Designing a binder for a Paracoccus DUF1236 protein

This site on the DUF1236 domain-containing protein from Paracoccus poses a mixed chemical problem: greasy side chains lie among positively charged arginines and exposed backbone. A binder, here a 92-residue helical miniprotein, has to cover nonpolar surface without stranding the polar groups beside it.

Target sequence: MLAYCFTVSSFAQGATNDGAASSPPIFQVGDVLPEADVHIVTSPGVYGLGPEPPGSRYAVAHGMLIRVDAETTKVLSVLREQARPLD

Starting binder: SFKEIEKEAKEEFQYGISKKRYDKIIKFVTKNVSSEKEFKRILRKGYNILKKRKKEQEKLYKNSKSKKIRENAKEIIKELNEILKDLEKKLN

The predicted pose of the binder on its target:
Amino acid sequence: MLAYCFTVSSFAQGATNDGAASSPPIFQVGDVLPEADVHIVTSPGVYGLGPEPPGSRYAVAHGMLIRVDAETTKVLSVLREQARPLD
Amino acid sequence: SFKEIEKEAKEEFQYGISKKRYDKIIKFVTKNVSSEKEFKRILRKGYNILKKRKKEQEKLYKNSKSKKIRENAKEIIKELNEILKDLEKKLN
């Protein structure tokens, strides 16, 4: 059955207010984010996260806690809202 | 396959959790696993992961010198309590 959510539903569009309807999302899974937009998490435990999976990093970008590819900074998943870095 | 579904669900539990993500994980597992035994196996593993995260956050709340880290831990614990309660219902 193909009518179900698949991989598409794992991220909030960490975009600005969707109420505007005309604002594109700031980013989505698959995007490569500029380093200037990304705060790499150095202490995952303070965010309630487990150990970093191999080949990825946790980060805060655009008010979202995310997982990115360790080499490319490509967004792999969006985890939850995080207004500001904690570390 | 079940092994792939189990792996994906386990990883999602491990990446840290909010109620919104928990609901998506449950929807995913419910849609892809029909056996009650397999369903509960996945949820039991998730339960154990989240209990450990709660203990870690309780330790941060008690011990961290940073007010913002303590307040963040309090919010995570609140969400984890809600999620763990729902998991206990589903595992019974």
């Amino acid at each position: 059955m193909l009518a179900y959510c698949f991989t598409v539903s794992s991220f909030a569009q960490g975009a600005t207010n969707d109420g505007a309807a005309s604002s594109p999302p700031i980013f989505q899974v698959g995007d490569v984010l500029p380093e200037a937009d990304v705060h790499i998490v150095t202490s995952p435990g303070v965010y309630g996260l487990g150990p970093e999976p191999p080949g990825s990093r946790y980060a805060v970008a655009h008010g979202m806690l995310i997982r990115v590819d360790a080499e490319t900074t490509k967004v792999l998943s969006v985890l939850r809202e995080q207004a500001r870095p904690l570390d | 396959s079940f092994k792939e579904i189990e792996k994906e669900a386990k990883e999602e539990f491990q990446y840290g959790i909010s109620k919104k993500r928990y609901d998506k994980i449950i929807k995913f597992v419910t849609k892809n696993v029909s056996s009650e035994k397999e369903f509960k196996r996945i949820l039991r593993k998730g339960y154990n992961i989240l209990k450990k995260r709660k203990k870690e956050q309780e330790k941060l709340y008690k011990n961290s010198k940073s007010k913002k880290i303590r307040e963040n831990a309090k919010e995570i614990i609140k969400e984890l309590n809600e999620i763990l309660k729902d998991l206990e219902k589903k595992l019974n």

Every structure and binding outcome below comes from computational prediction rather than measurement. Each variant is made from, and compared with, the best design so far, called the parent. Residues belong to the binder unless marked as the target's.

1. Would Tyr15Gln/Ile76Leu/Leu80Trp be expected to raise or lower binding? Raise it, most likely, and this variant becomes the parent. Loop residue 15 keeps its contact with target Leu79 but leaves target Pro53 and Arg67. In helix 4, Leu76 makes only glancing contacts, as isoleucine did, while the larger Trp80 reaches target Gly48. Target Arg80 gains hydrogen bonds from the Gly16 and Ile17 backbone and a salt bridge from Glu79, although Arg21 and Arg53 lose contacts. No single edit can be credited here.

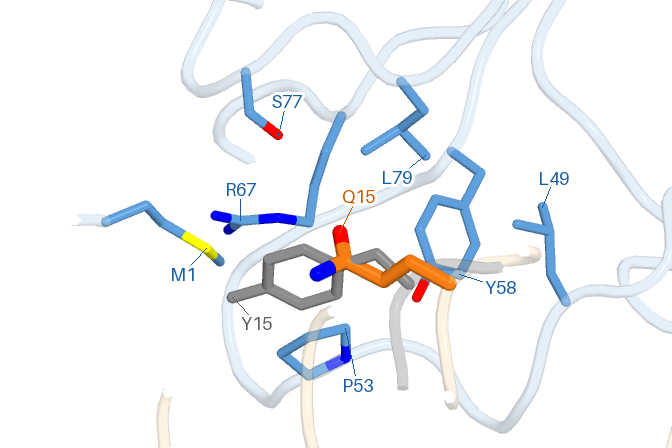
Tyr15Gln near target Pro53, Arg67 and Leu79, with the old side chain gray, the new one orange and target residues blue. Throughout, dashed lines are the polar contacts of just the one model drawn; the text follows the consensus of the predictions, so the two can differ.

2. After Ile25Lys, does the binder attach better? No, it is predicted to attach far less well, with no reliable placement on the target. Ile25, in helix 2, has no lasting target contact, so the charge may instead disrupt the binder's own hydrophobic packing.

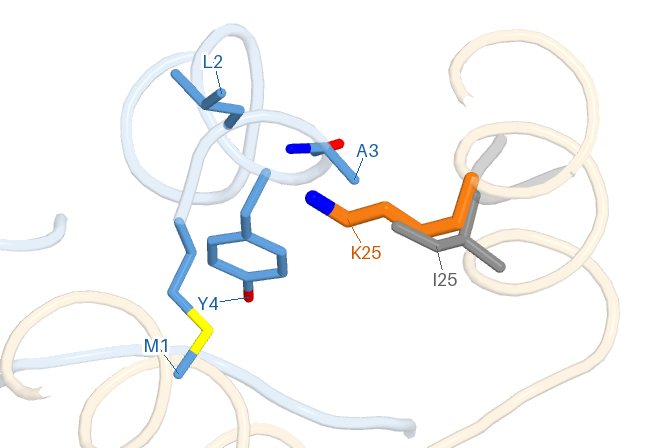
Ile25Lys, laid onto the parent's pose, near target Met1 to Tyr4.

3. Is the Lys20Tyr variant's predicted binding stronger or weaker? Neither; it is about equal, and the parent stays. Neither side chain holds onto the target from this spot in helix 2.

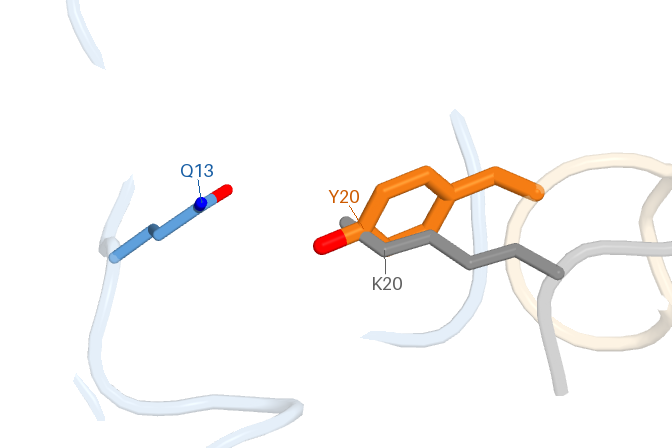
Lys20Tyr with target Gln13.

4. Should Leu76Asp raise or lower binding? Lower it sharply, most likely. Aspartate still grazes target Tyr47 and Gly48 but loses target Arg80, as do Ile17 and Glu79. Gln57 also loses its hydrogen bond to target Gly45. Despite the nearby arginine, this position seems to need nonpolar bulk rather than a short acid.

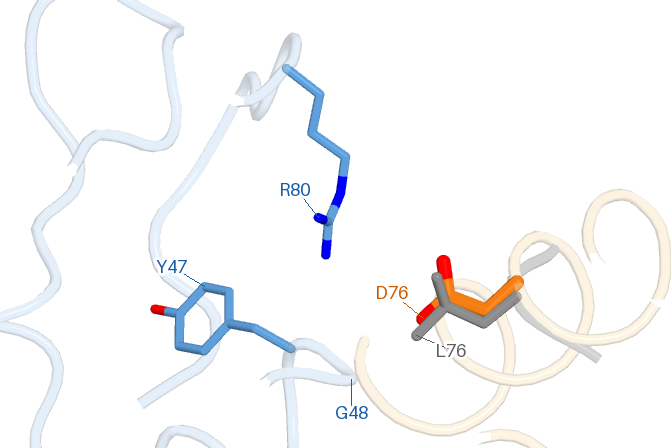
Leu76Asp with target Tyr47, Gly48 and Arg80.

5. Does Gln57Asn help the binder attach? No, it is predicted to attach less well. From helix 3, glutamine hydrogen-bonds to the backbone of target Gly45. Asparagine only brushes target Gly45 and Gly48, probably because the same amide sits on a chain one carbon shorter.

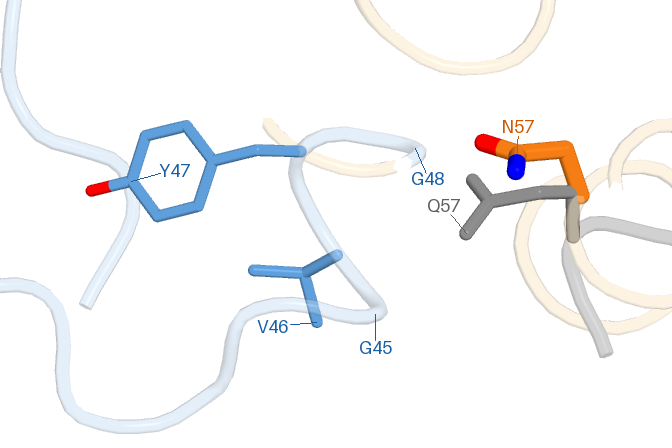
Gln57Asn with target Gly45 to Gly48.

6. Which word fits the Glu12Met variant's predicted binding, stronger or weaker? Weaker. Neither residue keeps a target contact from helix 1, yet the backbone hydrogen bond from Gly16 to target Arg80 disappears. The edit may indirectly unsettle the neighboring loop.

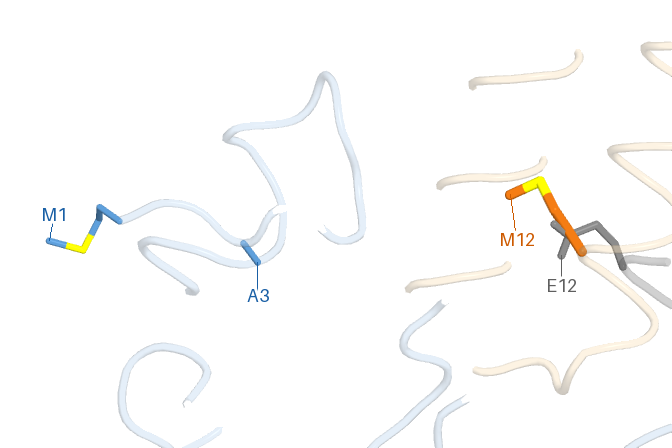
Glu12Met with target Met1 and Ala3.

7. Would Arg21Tyr be expected to raise or lower binding? Lower it, most likely. Arginine reaches from helix 2 to hydrogen-bond with the backbone of target Val78, whereas tyrosine merely skims target Phe6. Ile17 also loses its bond to target Arg80. A rigid ring seems a poor substitute for a long, flexible hydrogen-bond donor.

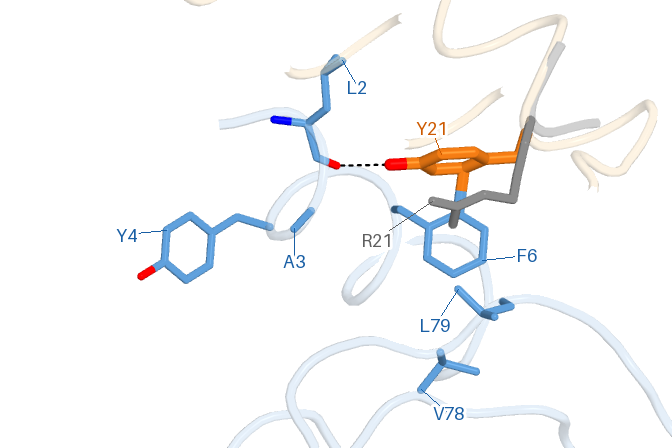
Arg21Tyr with target Phe6, Val78 and Leu79.

8. After Gln14Asn, does the binder attach better? Yes, it is predicted to, and this variant becomes the parent. Both residues, at the end of helix 1, make the same backbone-to-backbone hydrogen bond with target Gly50. Elsewhere, Glu8 now meets target Ala3 and Phe28 meets target Phe6, but the local contacts do not explain why the shorter side chain helps.

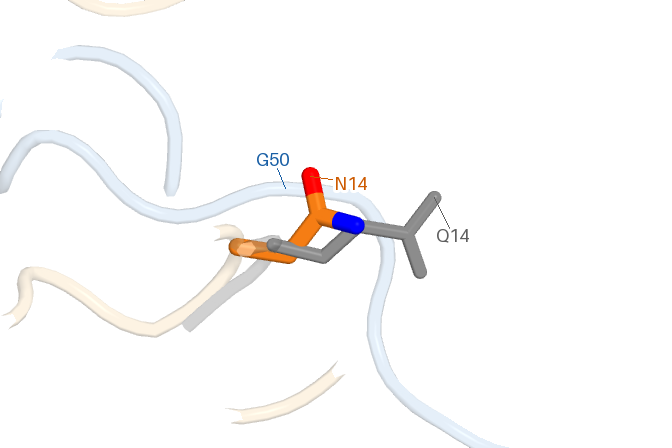
Gln14Asn with target Gly50.

9. Is predicted binding stronger or weaker with Lys68Leu? Neither; it is about equal, so lysine stays. Leucine still rests against target Leu86 from helix 4, but gives up lysine's hydrogen bond to the backbone of target Pro85. Asn72 also loses its bond to target Val46. Those bonds appear dispensable, or leucine's nonpolar contact compensates.

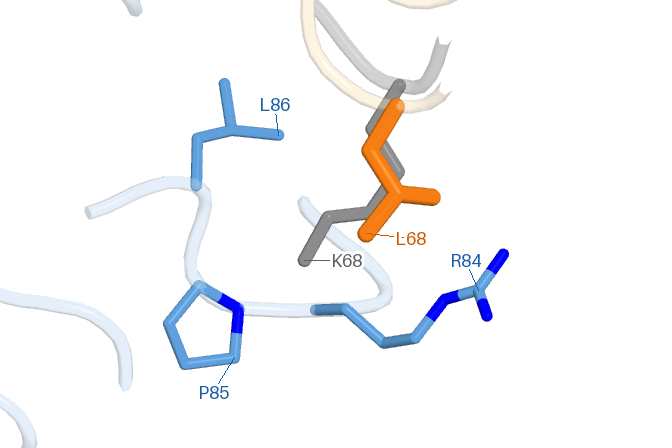
Lys68Leu with target Arg84, Pro85 and Leu86.

10. Should Gln15Tyr/Ile17Phe/Arg21Asp raise or lower binding? Lower it greatly, most likely. Tyr15 adds contacts with target Pro53 and Arg67, but Phe17 loses the backbone hydrogen bond to target Arg80, and Glu79 loses its salt bridge. Asp21 only skims target Leu79, much as arginine does in this parent. The loosened hold on target Arg80 may matter most, though no one edit can be blamed.

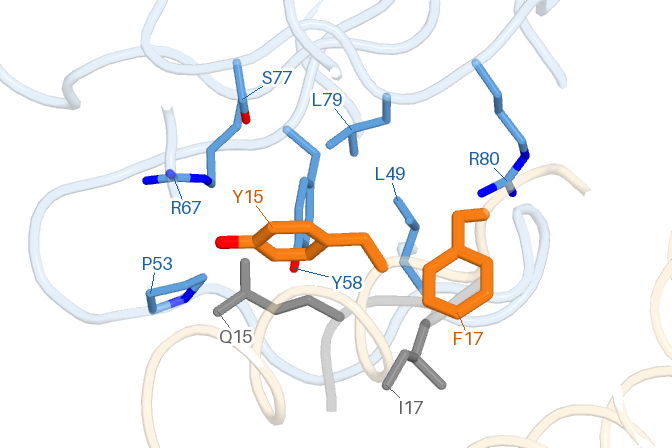
Gln15Tyr and Ile17Phe with target Pro53, Tyr58, Arg67, Leu79 and Arg80.

11. Does the binder attach better after Phe28Ile? No, the prediction is about as before, and the parent stays. The smaller side chain in helix 2 no longer reaches target Phe6, and Glu8 leaves target Ala3. These contacts near the target's amino terminus appear to contribute little.

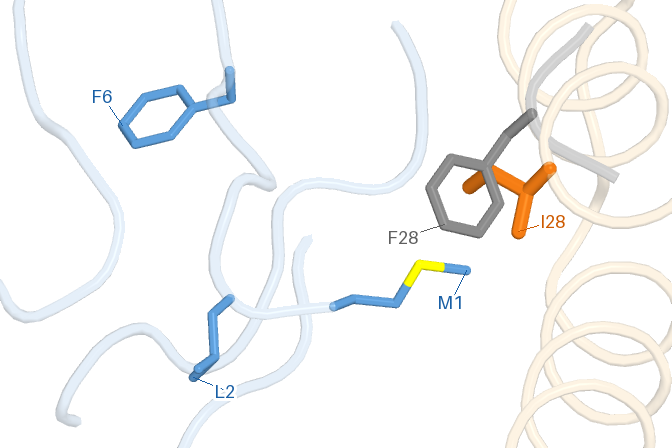
Phe28Ile with target Met1, Leu2 and Phe6.

12. Stronger or weaker: which describes the Lys24Arg variant's predicted binding? Neither; it is about equal, and lysine stays. This helix 2 edit keeps the positive charge and trades a faint contact with target Ser10 for one with target Ser9. Glu8 again leaves target Ala3 without evident cost.

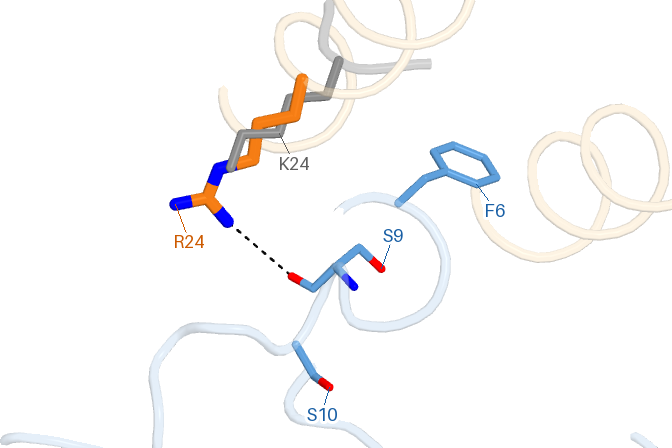
Lys24Arg with target Phe6, Ser9 and Ser10.

13. Would Glu8Arg be expected to raise or lower binding? Raise it, most likely, and this variant becomes the parent. From helix 1, glutamate touches target Leu2 and Ala3 and hydrogen-bonds to their backbone. Arginine keeps no target contact, and Phe28 leaves target Phe6. Meanwhile, Gln15 gains a hydrogen bond to target Arg67, so the benefit may come indirectly from a better-seated loop.

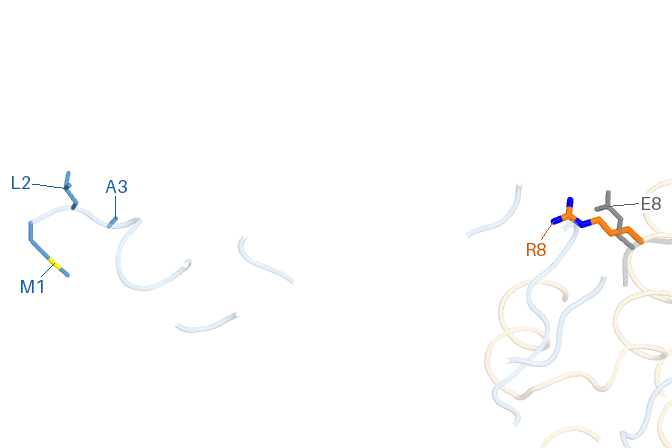
Glu8Arg with target Met1, Leu2 and Ala3.

14. After Gln15Arg, does the binder attach better? No, it is predicted to attach far less well, and it sits differently on the target. Glutamine lies against target Tyr58 and Leu79 and hydrogen-bonds to target Arg67. Arginine keeps the leucine contact but brings its positive charge close to target Arg67, probably replacing attraction with repulsion.

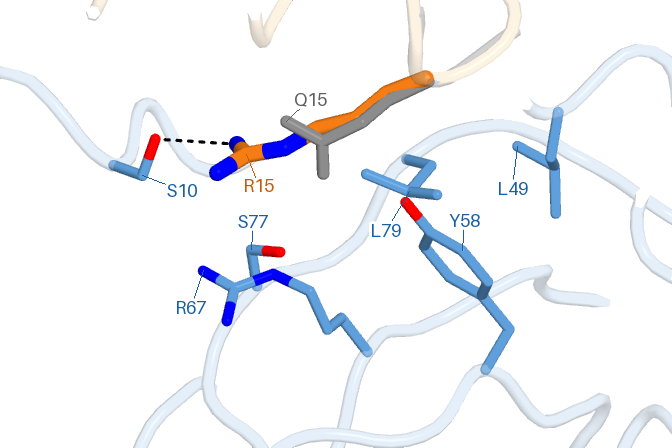
Gln15Arg, with the old binder laid onto the new pose, near target Tyr58, Arg67 and Leu79.

15. Is the Leu76Ile variant's predicted binding stronger or weaker? Weaker. Leucine now nestles against target Arg80, while isoleucine, the starting residue, only grazes it and target Tyr47 and Gly48. The two are isomers, so shape seems to matter here as well as nonpolar character.

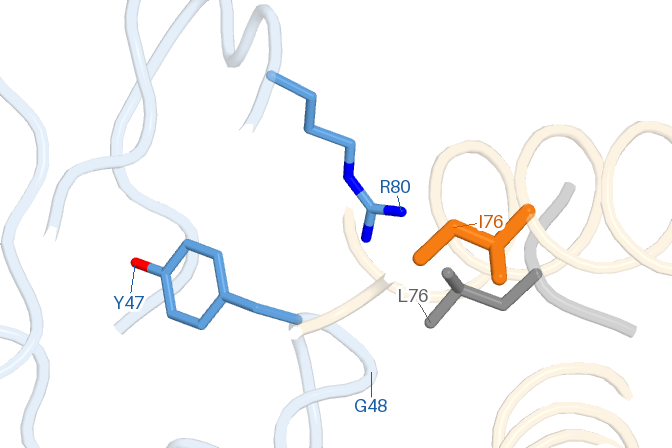
Leu76Ile with target Tyr47, Gly48 and Arg80.

16. Should Leu60Lys raise or lower binding? Lower it steeply, most likely, and no dependable bound arrangement emerges. Leucine in helix 3 covers target Val46. Lysine would put a charge against that greasy side chain, where shedding water is probably costly.

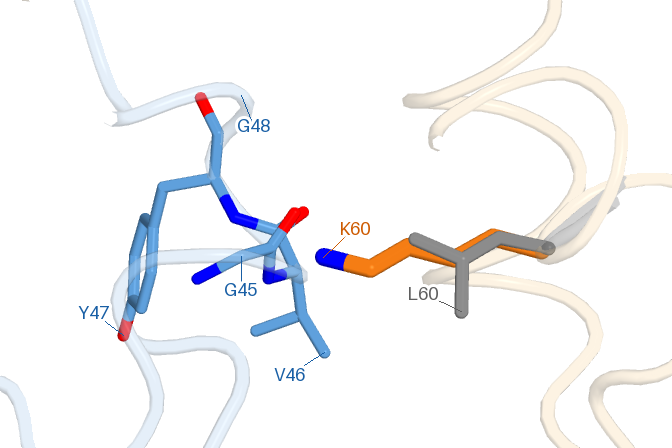
Leu60Lys, laid onto the parent's pose, near target Gly45 to Gly48.

17. Does Ile17Val/Leu60Met/Leu76Gln make the binder attach better? No, it is predicted to attach much less well, in an altered position. Met60 still covers target Val46, but Val17 loses the backbone bond to target Arg80, Gln76 only brushes that arginine, and the Glu79 salt bridge goes. This fits the other results at position 76, but the edits' effects cannot be separated.

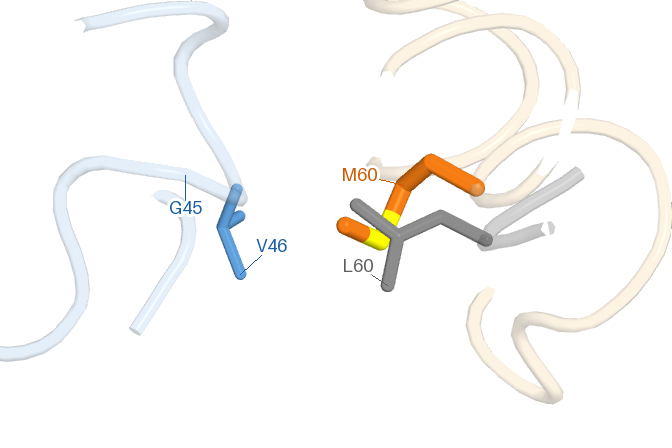
Leu60Met with target Gly45 and Val46.

18. Is predicted binding stronger or weaker after Arg21Leu? Much weaker. Arginine lies along target Leu79 and hydrogen-bonds to the backbone of target Val78. Leucine keeps neither contact, and Gln15 loses its bond to target Arg67. As with tyrosine, a hydrophobic replacement apparently cannot match arginine's reach and polar tip.

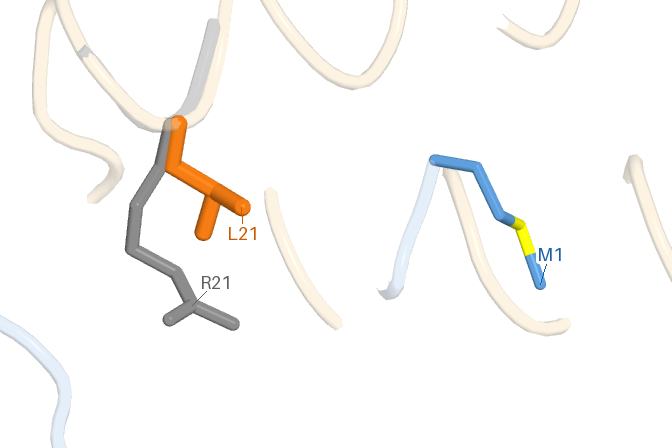
Arg21Leu, with the old binder laid onto the new pose, near target Met1.

The best design overall is variant 13, which carries Glu8Arg/Gln14Asn/Tyr15Gln/Ile76Leu/Leu80Trp. It is predicted to bind far better than the starting design, with a confidently modelled interface.

Final binder: SFKEIEKRAKEEFNQGISKKRYDKIIKFVTKNVSSEKEFKRILRKGYNILKKRKKEQEKLYKNSKSKKIRENAKELIKEWNEILKDLEKKLN

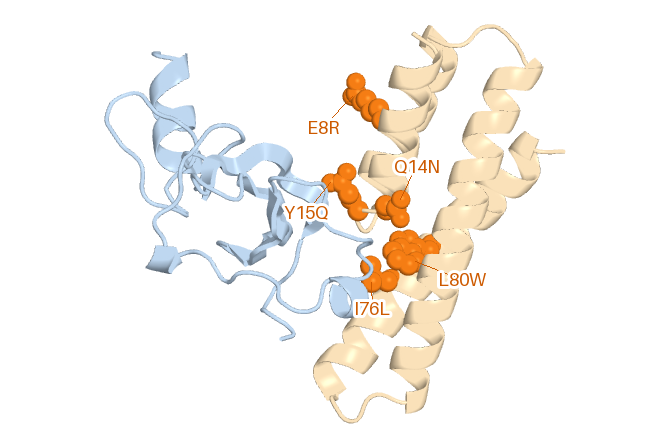
The final complex, with the target pale blue, the binder pale orange and side chains that differ from the start shown as orange spheres.

The predictions favor a binder that surrounds target Arg80, using the backbone of Gly16 and Ile17, contact from Ser18, the acid of Glu79 and the nonpolar shape of Leu76. Nearby, they favor neutral Gln15 facing target Arg67, long Arg21 reaching target Val78 and Leu79, and Asn14 beside target Gly50. Along the target's short helix, they favor hydrophobic cover for target Val46 from Leu60 and Ile69, and glutamine's reach from position 57 to target Gly45. Trp80 rests against target Gly48, though its contribution is never isolated.

The predictions argue against positive charge at binder positions 15, 25 and 60, aspartate or isoleucine at 76, tyrosine or leucine at 21, asparagine at 57 and methionine at 12. They prefer arginine to glutamate at 8, tolerate the edits tried at 20, 24, 28 and 68, and show little reward for contacts with the target's amino terminus.